# Editing a minibinder against an SgcJ/EcaC family oxidoreductase

A tryptophan on a helix, flanked by a lysine and a glutamine, is the landmark of this site on an SgcJ/EcaC family oxidoreductase from Actinomycetes. All structures and effects on binding described here are a prediction model's presumably reasonable guesses, not measurements.

Target sequence: MNDTVENFLARITQAWNNADAAAYAREFTEDATYVIFLGDALRGREEIERTHHDVLTKWQRGTKLVVEPVAVTELDRDVATVLTVGGIGADEPIEHDKFQTFTLVRRDGRWRCAAFQNTEMSDRAKRMSHS

Starting minibinder, 81 residues: MLNLRPERIEALVYVIDTIDTSQLSGRERRFLRRMRRKVRTEGVTLEELFTILDLFFDNPLGDTEEYRRAKRLARKISSGI

This is the structural model for those sequences.
Amino acid sequence: MNDTVENFLARITQAWNNADAAAYAREFTEDATYVIFLGDALRGREEIERTHHDVLTKWQRGTKLVVEPVAVTELDRDVATVLTVGGIGADEPIEHDKFQTFTLVRRDGRWRCAAFQNTEMSDRAKRMSHS
Amino acid sequence: MLNLRPERIEALVYVIDTIDTSQLSGRERRFLRRMRRKVRTEGVTLEELFTILDLFFDNPLGDTEEYRRAKRLARKISSGI
């Protein structure tokens, strides 16, 4: 079975939209790093899941995630980086106000994220991305 | 400590001020008083932010414009996670 980077992005989006923290965290490697744009980091799948339980079921309940790939760089057969733009919101159209970088590894035929960085767009970047 | 812009600092103070404290323990009330001071002076840790958000969402002030505004602010802050 040939898993794709696009399939990975669809799975994290679906997990978010279904408020399923376990499914969301499963898309990360066991020891993944997860940098939030508030200036801190989560470490490991367990912490990602625990944090996103409250995010998905309480703090962001009723919102949808949009993630659009901007660049996919294949560093090796089973290693890729992905730059995305996206955002979270309850009302369409959802503003693209964040850049994300995913470092992906494919193991046992499945892409998972080993390192994630979430960065808030500057006001200039927001204007350019919406045009 | 989290890297909060001034507008997020003020948003977090507003969120703290709209928590319904009527059912909170003395420990929780003391925590919120401490956080209200700390947000403007030292900032808060990620775990302190999570606790503030949990207390806010678990203790809604009611269906008021004040609460709805605070909810929008809390969601915007937590969208950074």

In the starting design, binder Phe50, Leu53, Asp54 and Phe57 on helix 3 surround that tryptophan, target Trp59, together with Ser78 on helix 4 and the terminal Ile81. The binder's N-terminal loop runs along target Leu38, while its Arg5 and Arg8 pair with target Glu120. Each design below is made from the current lead and compared with it.

## 1. Glu48Gln and Asp54Asn

Glu48Gln and Asp54Asn, both on helix 3, are together predicted to improve binding. Binder Asp54 forms a salt bridge with target Lys58 but sits near the target's own Asp54. Neutral asparagine hydrogen-bonds to both and keeps the contacts with target Trp59, so relief of charge repulsion is a likely explanation. Position 48 makes no lasting contact. This design becomes the current lead.

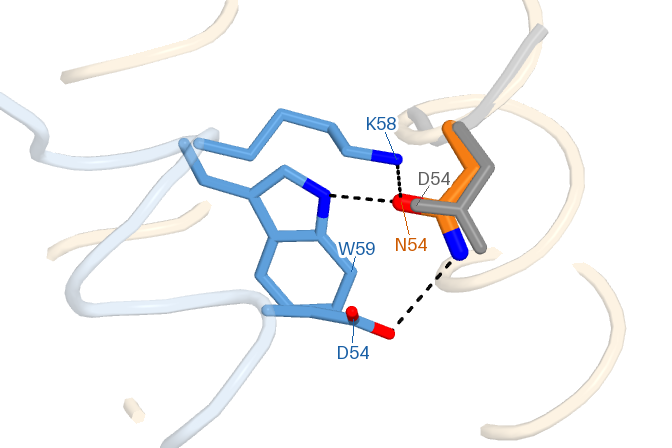
Asp54Asn, with the old side chain in gray, the new one in orange, and target Asp54, Lys58 and Trp59 in blue. Each close-up shows one of several predicted models, with close polar atoms joined by dashes; the text follows the consensus of the predictions, so the two can differ.

## 2. Arg5Tyr and Leu46Tyr

With Arg5Tyr in the N-terminal loop and Leu46Tyr on helix 3, predicted binding is much weaker. Tyr5 gives up the salt bridge to target Glu120, and Tyr46 rests against target Leu42 instead of Ile36 and Asp40. The lost charge pair, the added bulk or both may be responsible.

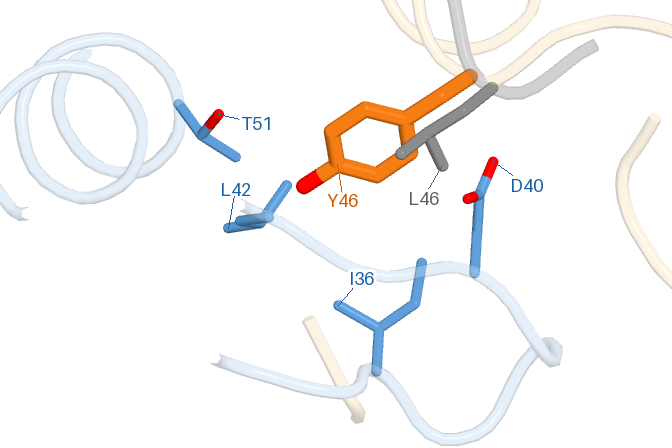
Leu46Tyr with target Ile36, Asp40, Leu42 and Thr51.

## 3. Leu4Met and Arg8Gln

Leu4Met in the N-terminal loop and Arg8Gln on helix 1 are predicted to be harmless, without a clear gain. Met4 loses a faint contact with target Leu38. Gln8 only grazes target Phe37 and Glu120, where arginine provides packing and a salt bridge. A new hydrogen bond from the binder's Gly80 backbone to target Asn118 may compensate. The current lead stays.

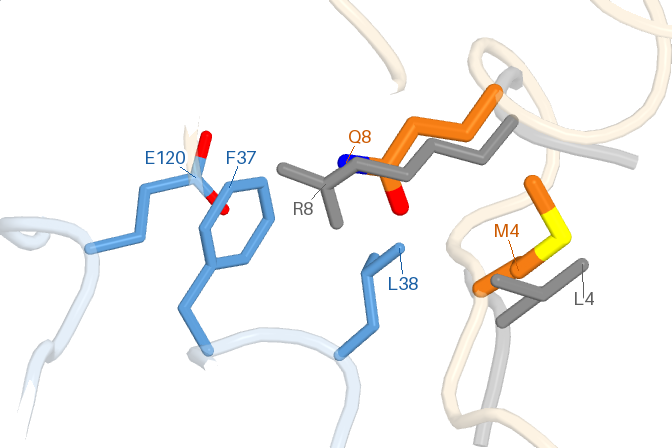
Arg8Gln and Leu4Met near target Phe37, Leu38 and Glu120.

## 4. Gln23Leu and Arg69Glu

Gln23Leu in a loop and Arg69Glu on helix 4 leave predicted binding about the same. Neither position engages the target before or after, which probably explains why even a charge reversal is tolerated. Neither edit is kept.

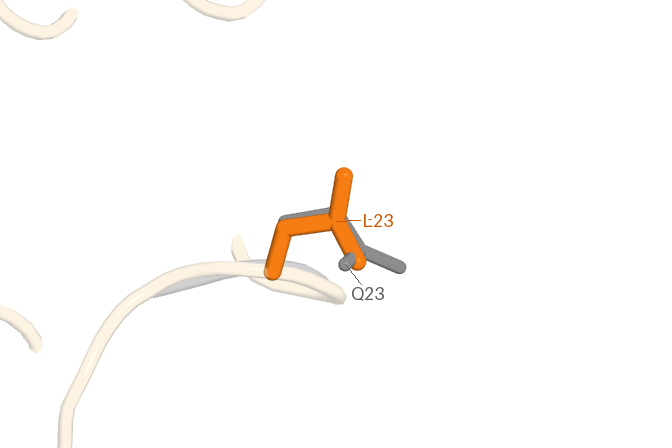
Gln23Leu, with no target residue near enough to draw.

## 5. Thr51Arg and Glu66Pro

The calculation is indifferent to Thr51Arg on helix 3 combined with Glu66Pro on helix 4. Old and new side chains alike lack stable target contacts, although binder position 51 directly follows the interface residue Phe50. The current lead is unchanged.

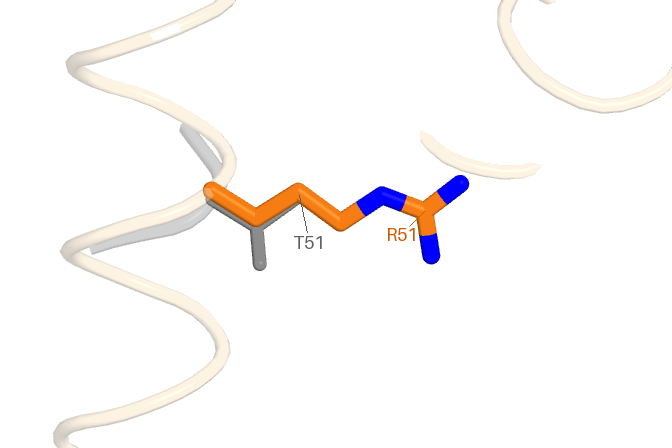
Thr51Arg, with no target residue within drawing range.

## 6. Asn3Met and Phe57Met

Asn3Met in the N-terminal loop and Phe57Met on helix 3 are strongly disfavored by the calculation. The backbone hydrogen bond between position 3 and target Leu38 disappears, as does the bond from binder Asn54 to target Lys58. Met57 still lies against target Lys58 and Trp59, but a flexible chain may cover them less well than an aromatic ring. Both edits are dropped.

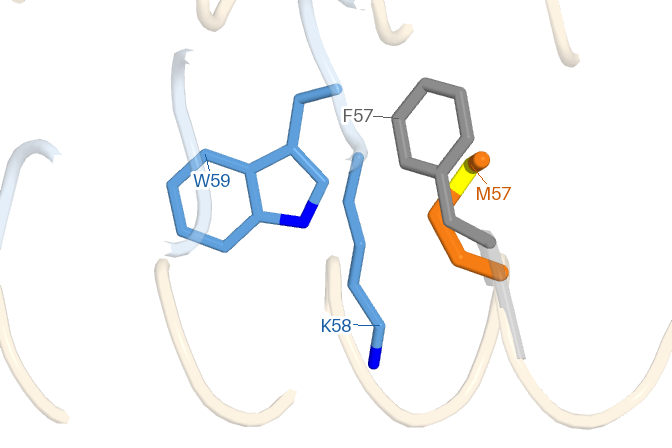
Phe57Met beside target Lys58 and Trp59.

## 7. Asp58Phe and Arg75Leu

Asp58Phe on helix 3 and Arg75Leu on helix 4 are predicted to impair binding severely. Phe58 still touches target Lys58 but cannot form aspartate's salt bridge. Leu75 meets target Trp59 and Gln60 but lacks arginine's hydrogen bond to the backbone of target Arg61. Binder Asn54 also loses its bonds to target Asp54 and Lys58. The added packing, even with a new salt bridge from binder Lys76 to target Glu95, apparently cannot replace this polar network.

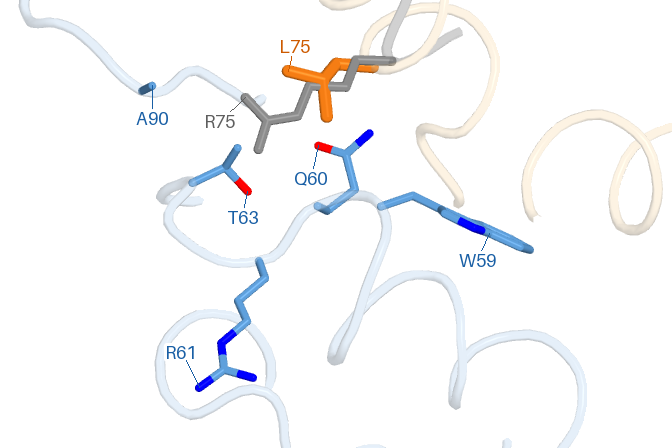
Arg75Leu with target Trp59, Gln60, Arg61, Thr63 and Ala90.

## 8. Phe57Pro and Ile81Glu

The design carrying Phe57Pro on helix 3 and Ile81Glu at the C-terminus is expected to be a much weaker binder. It cannot be placed reliably on the target, so its contacts are unknown. Proline may disrupt the helix facing target Lys58 and Trp59, and glutamate puts a charge where isoleucine meets the hydrophobic target residues Ile36, Val55 and Trp59.

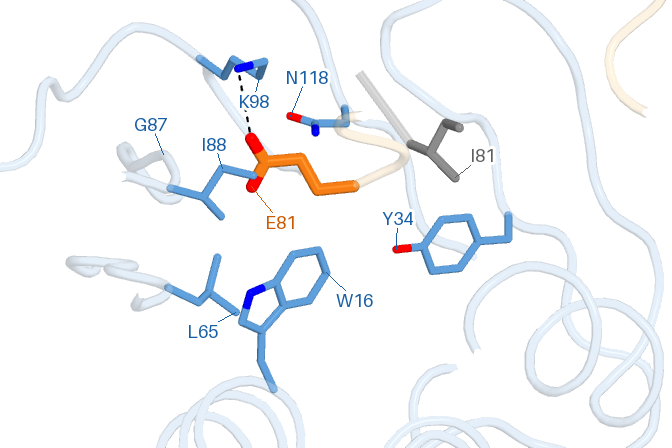
Ile81Glu with target residues including Trp16, Tyr34, Ile88, Lys98 and Asn118.

## 9. Leu4Glu and Ile81Leu

Predicted binding is weaker with Leu4Glu and Ile81Leu, at opposite ends of the binder. Leu81 keeps isoleucine's hydrophobic partners and adds a backbone hydrogen bond to target His52, while Glu4, like leucine, only brushes target Leu38. Binder Arg8 loses its packing against target Phe37, but otherwise the contacts offer little explanation.

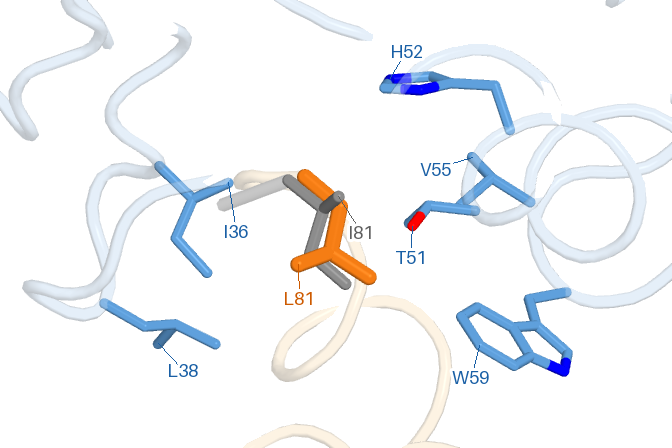
Ile81Leu among target Ile36, Leu38, Thr51, His52, Val55 and Trp59.

## 10. Leu4Glu and Phe50Tyr

Pairing Leu4Glu with Phe50Tyr on helix 3 is predicted to be harmful. Tyr50 retains the ring's contacts with target Thr51 and Trp59 and adds a hydrogen bond to that threonine's backbone. Glu4 makes no lasting contact, and binder Arg8 again leaves target Phe37. The parallel with design 9 casts suspicion on Glu4, though neither design isolates it.

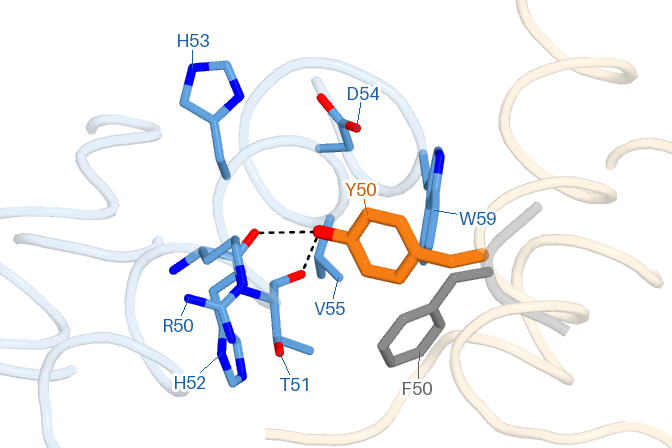
Phe50Tyr alongside target Arg50 through Val55 and Trp59.

## 11. Leu53Val and Asn54Asp

Leu53Val and Asn54Asp, neighbors on helix 3, are predicted to impair binding greatly. Aspartate regains the salt bridge to target Lys58 but again faces the negative charge of target Asp54. Valine still reaches target Trp59, though it is shorter and less suited to a helix. Both ends of the binder also loosen: Leu2, Gly80 and Ile81 lose contacts with target Leu38, Phe37 and Trp59, respectively. Design 1 remains the current lead.

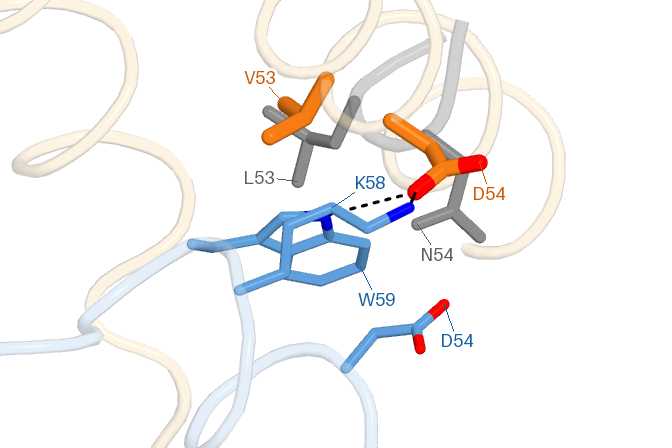
Asn54Asp and Leu53Val with target Asp54, Lys58 and Trp59.

## 12. Arg8Gln and Leu46Ala

Arg8Gln on helix 1 and Leu46Ala on helix 3 are favored by the calculation. Gln8 again gives up the salt bridge to target Glu120, and Ala46 touches target Asp40 but no longer Ile36. Elsewhere, binder Leu4 settles against target Leu38, and the backbones of binder Ser78 and Gly80 gain hydrogen bonds to target Gln60 and Asn118. Since Arg8Gln brings no gain in design 3, the smaller residue at 46 may be letting the binder seat better, although it is never tested alone. Both edits enter the current lead.

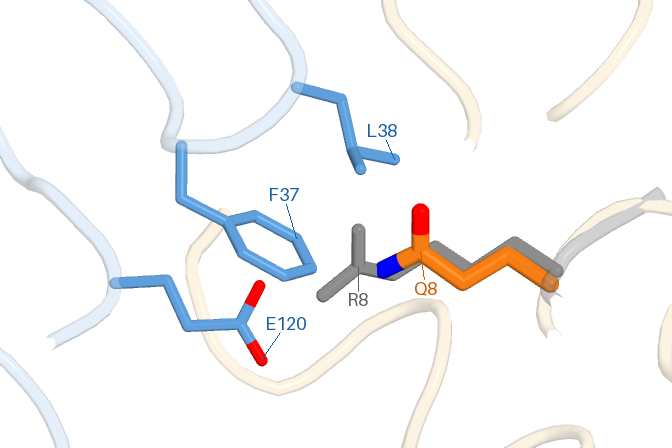
Arg8Gln near target Phe37, Leu38 and Glu120.

## 13. Ile9Val and Asn54Asp

Ile9Val on helix 1 with Asn54Asp on helix 3 is expected to give a weaker binder. Position 9 stays out of the interface, while aspartate trades the hydrogen bond to target Asp54 for a pairing of like charges. As in designs 1 and 11, that repulsion seems to outweigh a salt bridge with target Lys58. Neither edit is kept.

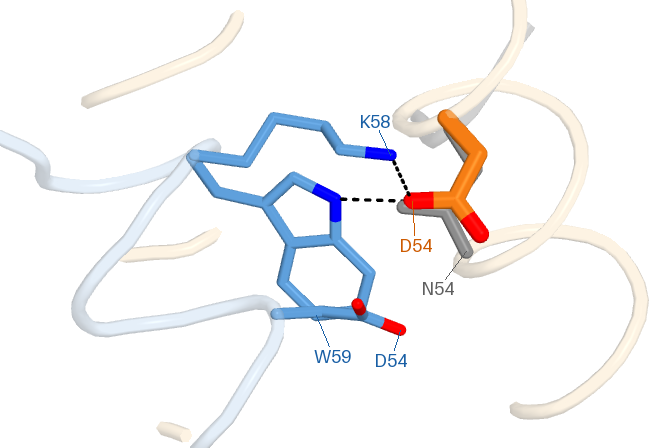
Asn54Asp beside target Asp54, Lys58 and Trp59.

## 14. Phe50Trp and Lys76Met

Predicted binding is essentially unchanged by Phe50Trp on helix 3 and Lys76Met on helix 4. The larger ring keeps its contacts with target Thr51 and Trp59 and extends to Ile36, while position 76 only skims target Phe37 either way. There appears to be room for tryptophan but no clear reward, and the current lead stands.

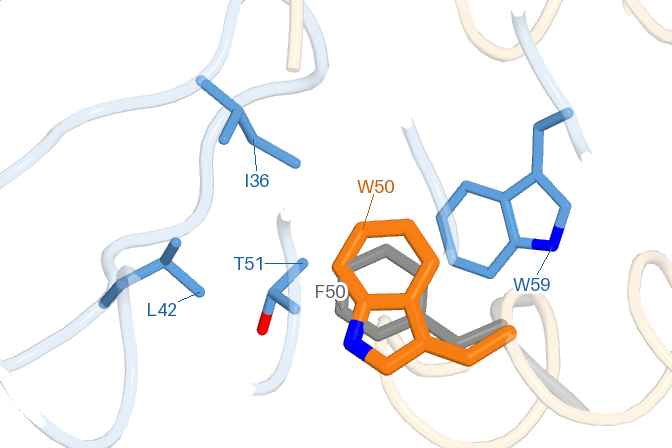
Phe50Trp with target Ile36, Leu42, Thr51 and Trp59.

## 15. Leu2Tyr and Phe57Gln

Leu2Tyr in the N-terminal loop and Phe57Gln on helix 3 are predicted to be very harmful. No dependable arrangement of the complex emerges. In the current lead, Leu2 lies against target Leu38 and Asp40, and Phe57 covers target Lys58 and Trp59. Tyrosine may be too bulky for the first spot, or glutamine too polar for the second.

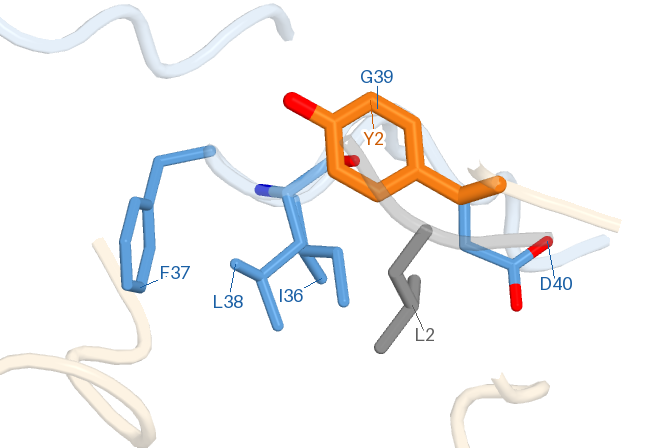
Leu2Tyr beside target Ile36 through Asp40.

## 16. Leu53Lys and Ser78Phe

The calculation heavily disfavors Leu53Lys on helix 3 with Ser78Phe on helix 4. The binder's placement is too uncertain to read new contacts. Both original residues touch target Trp59, and Ser78 also hydrogen-bonds to target Gln60. Lysine would plausibly bury a charge beside the ring, while phenylalanine removes a hydroxyl and may crowd the site. Both edits are dropped.

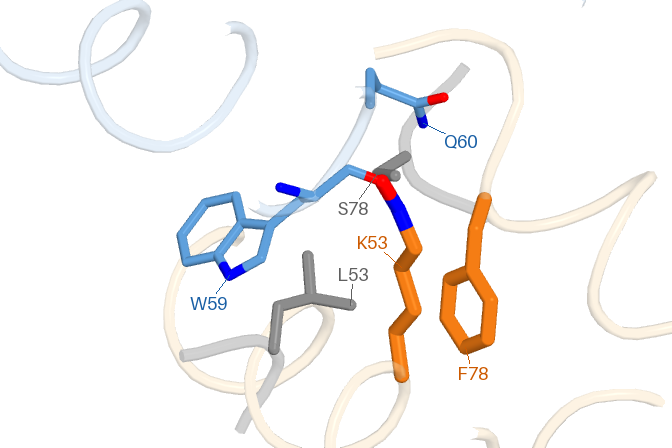
Ser78Phe and Leu53Lys with target Trp59 and Gln60.

## The final design

Design 12 is the best overall and is expected to be a much stronger binder than the starting design. It carries Arg8Gln, Leu46Ala, Glu48Gln and Asp54Asn, and its interface is predicted with confidence.

Final sequence: MLNLRPEQIEALVYVIDTIDTSQLSGRERRFLRRMRRKVRTEGVTAEQLFTILNLFFDNPLGDTEEYRRAKRLARKISSGI

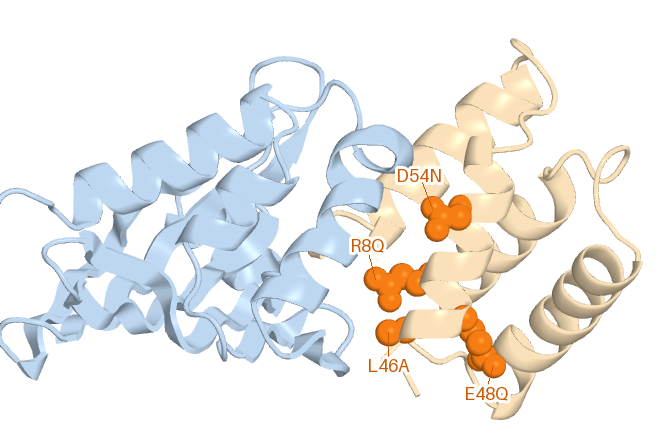
The final complex, with the target in pale blue, the binder in pale orange and side chains that differ from the start as orange spheres.

## What this target wants from a binder

The predictions favor a largely hydrophobic cradle around target Trp59: phenylalanine or tryptophan at binder position 50, Leu53, Phe57, a small Ser78 and Ile81. Along its polar rim, they favor neutral Asn54 opposite target Asp54, acidic Asp58 for target Lys58, and Arg75 reaching the backbone of target Arg61.

Along target Ile36 to Asp40, the favored design has leucines at binder positions 2 and 4, a small alanine at 46, and backbone hydrogen bonds from Asn3 and Gly80. Binder Arg5 pairs with target Glu120, while the salt bridge from position 8 appears dispensable.

Because the edits come in pairs, these preferences are inferences. The calculation disfavors designs with an acid at binder position 4 or 54, charge or proline in the cradle, a nonaromatic residue at 57, bulky rings at 2, 46 or 78, or hydrophobic replacements on the polar rim.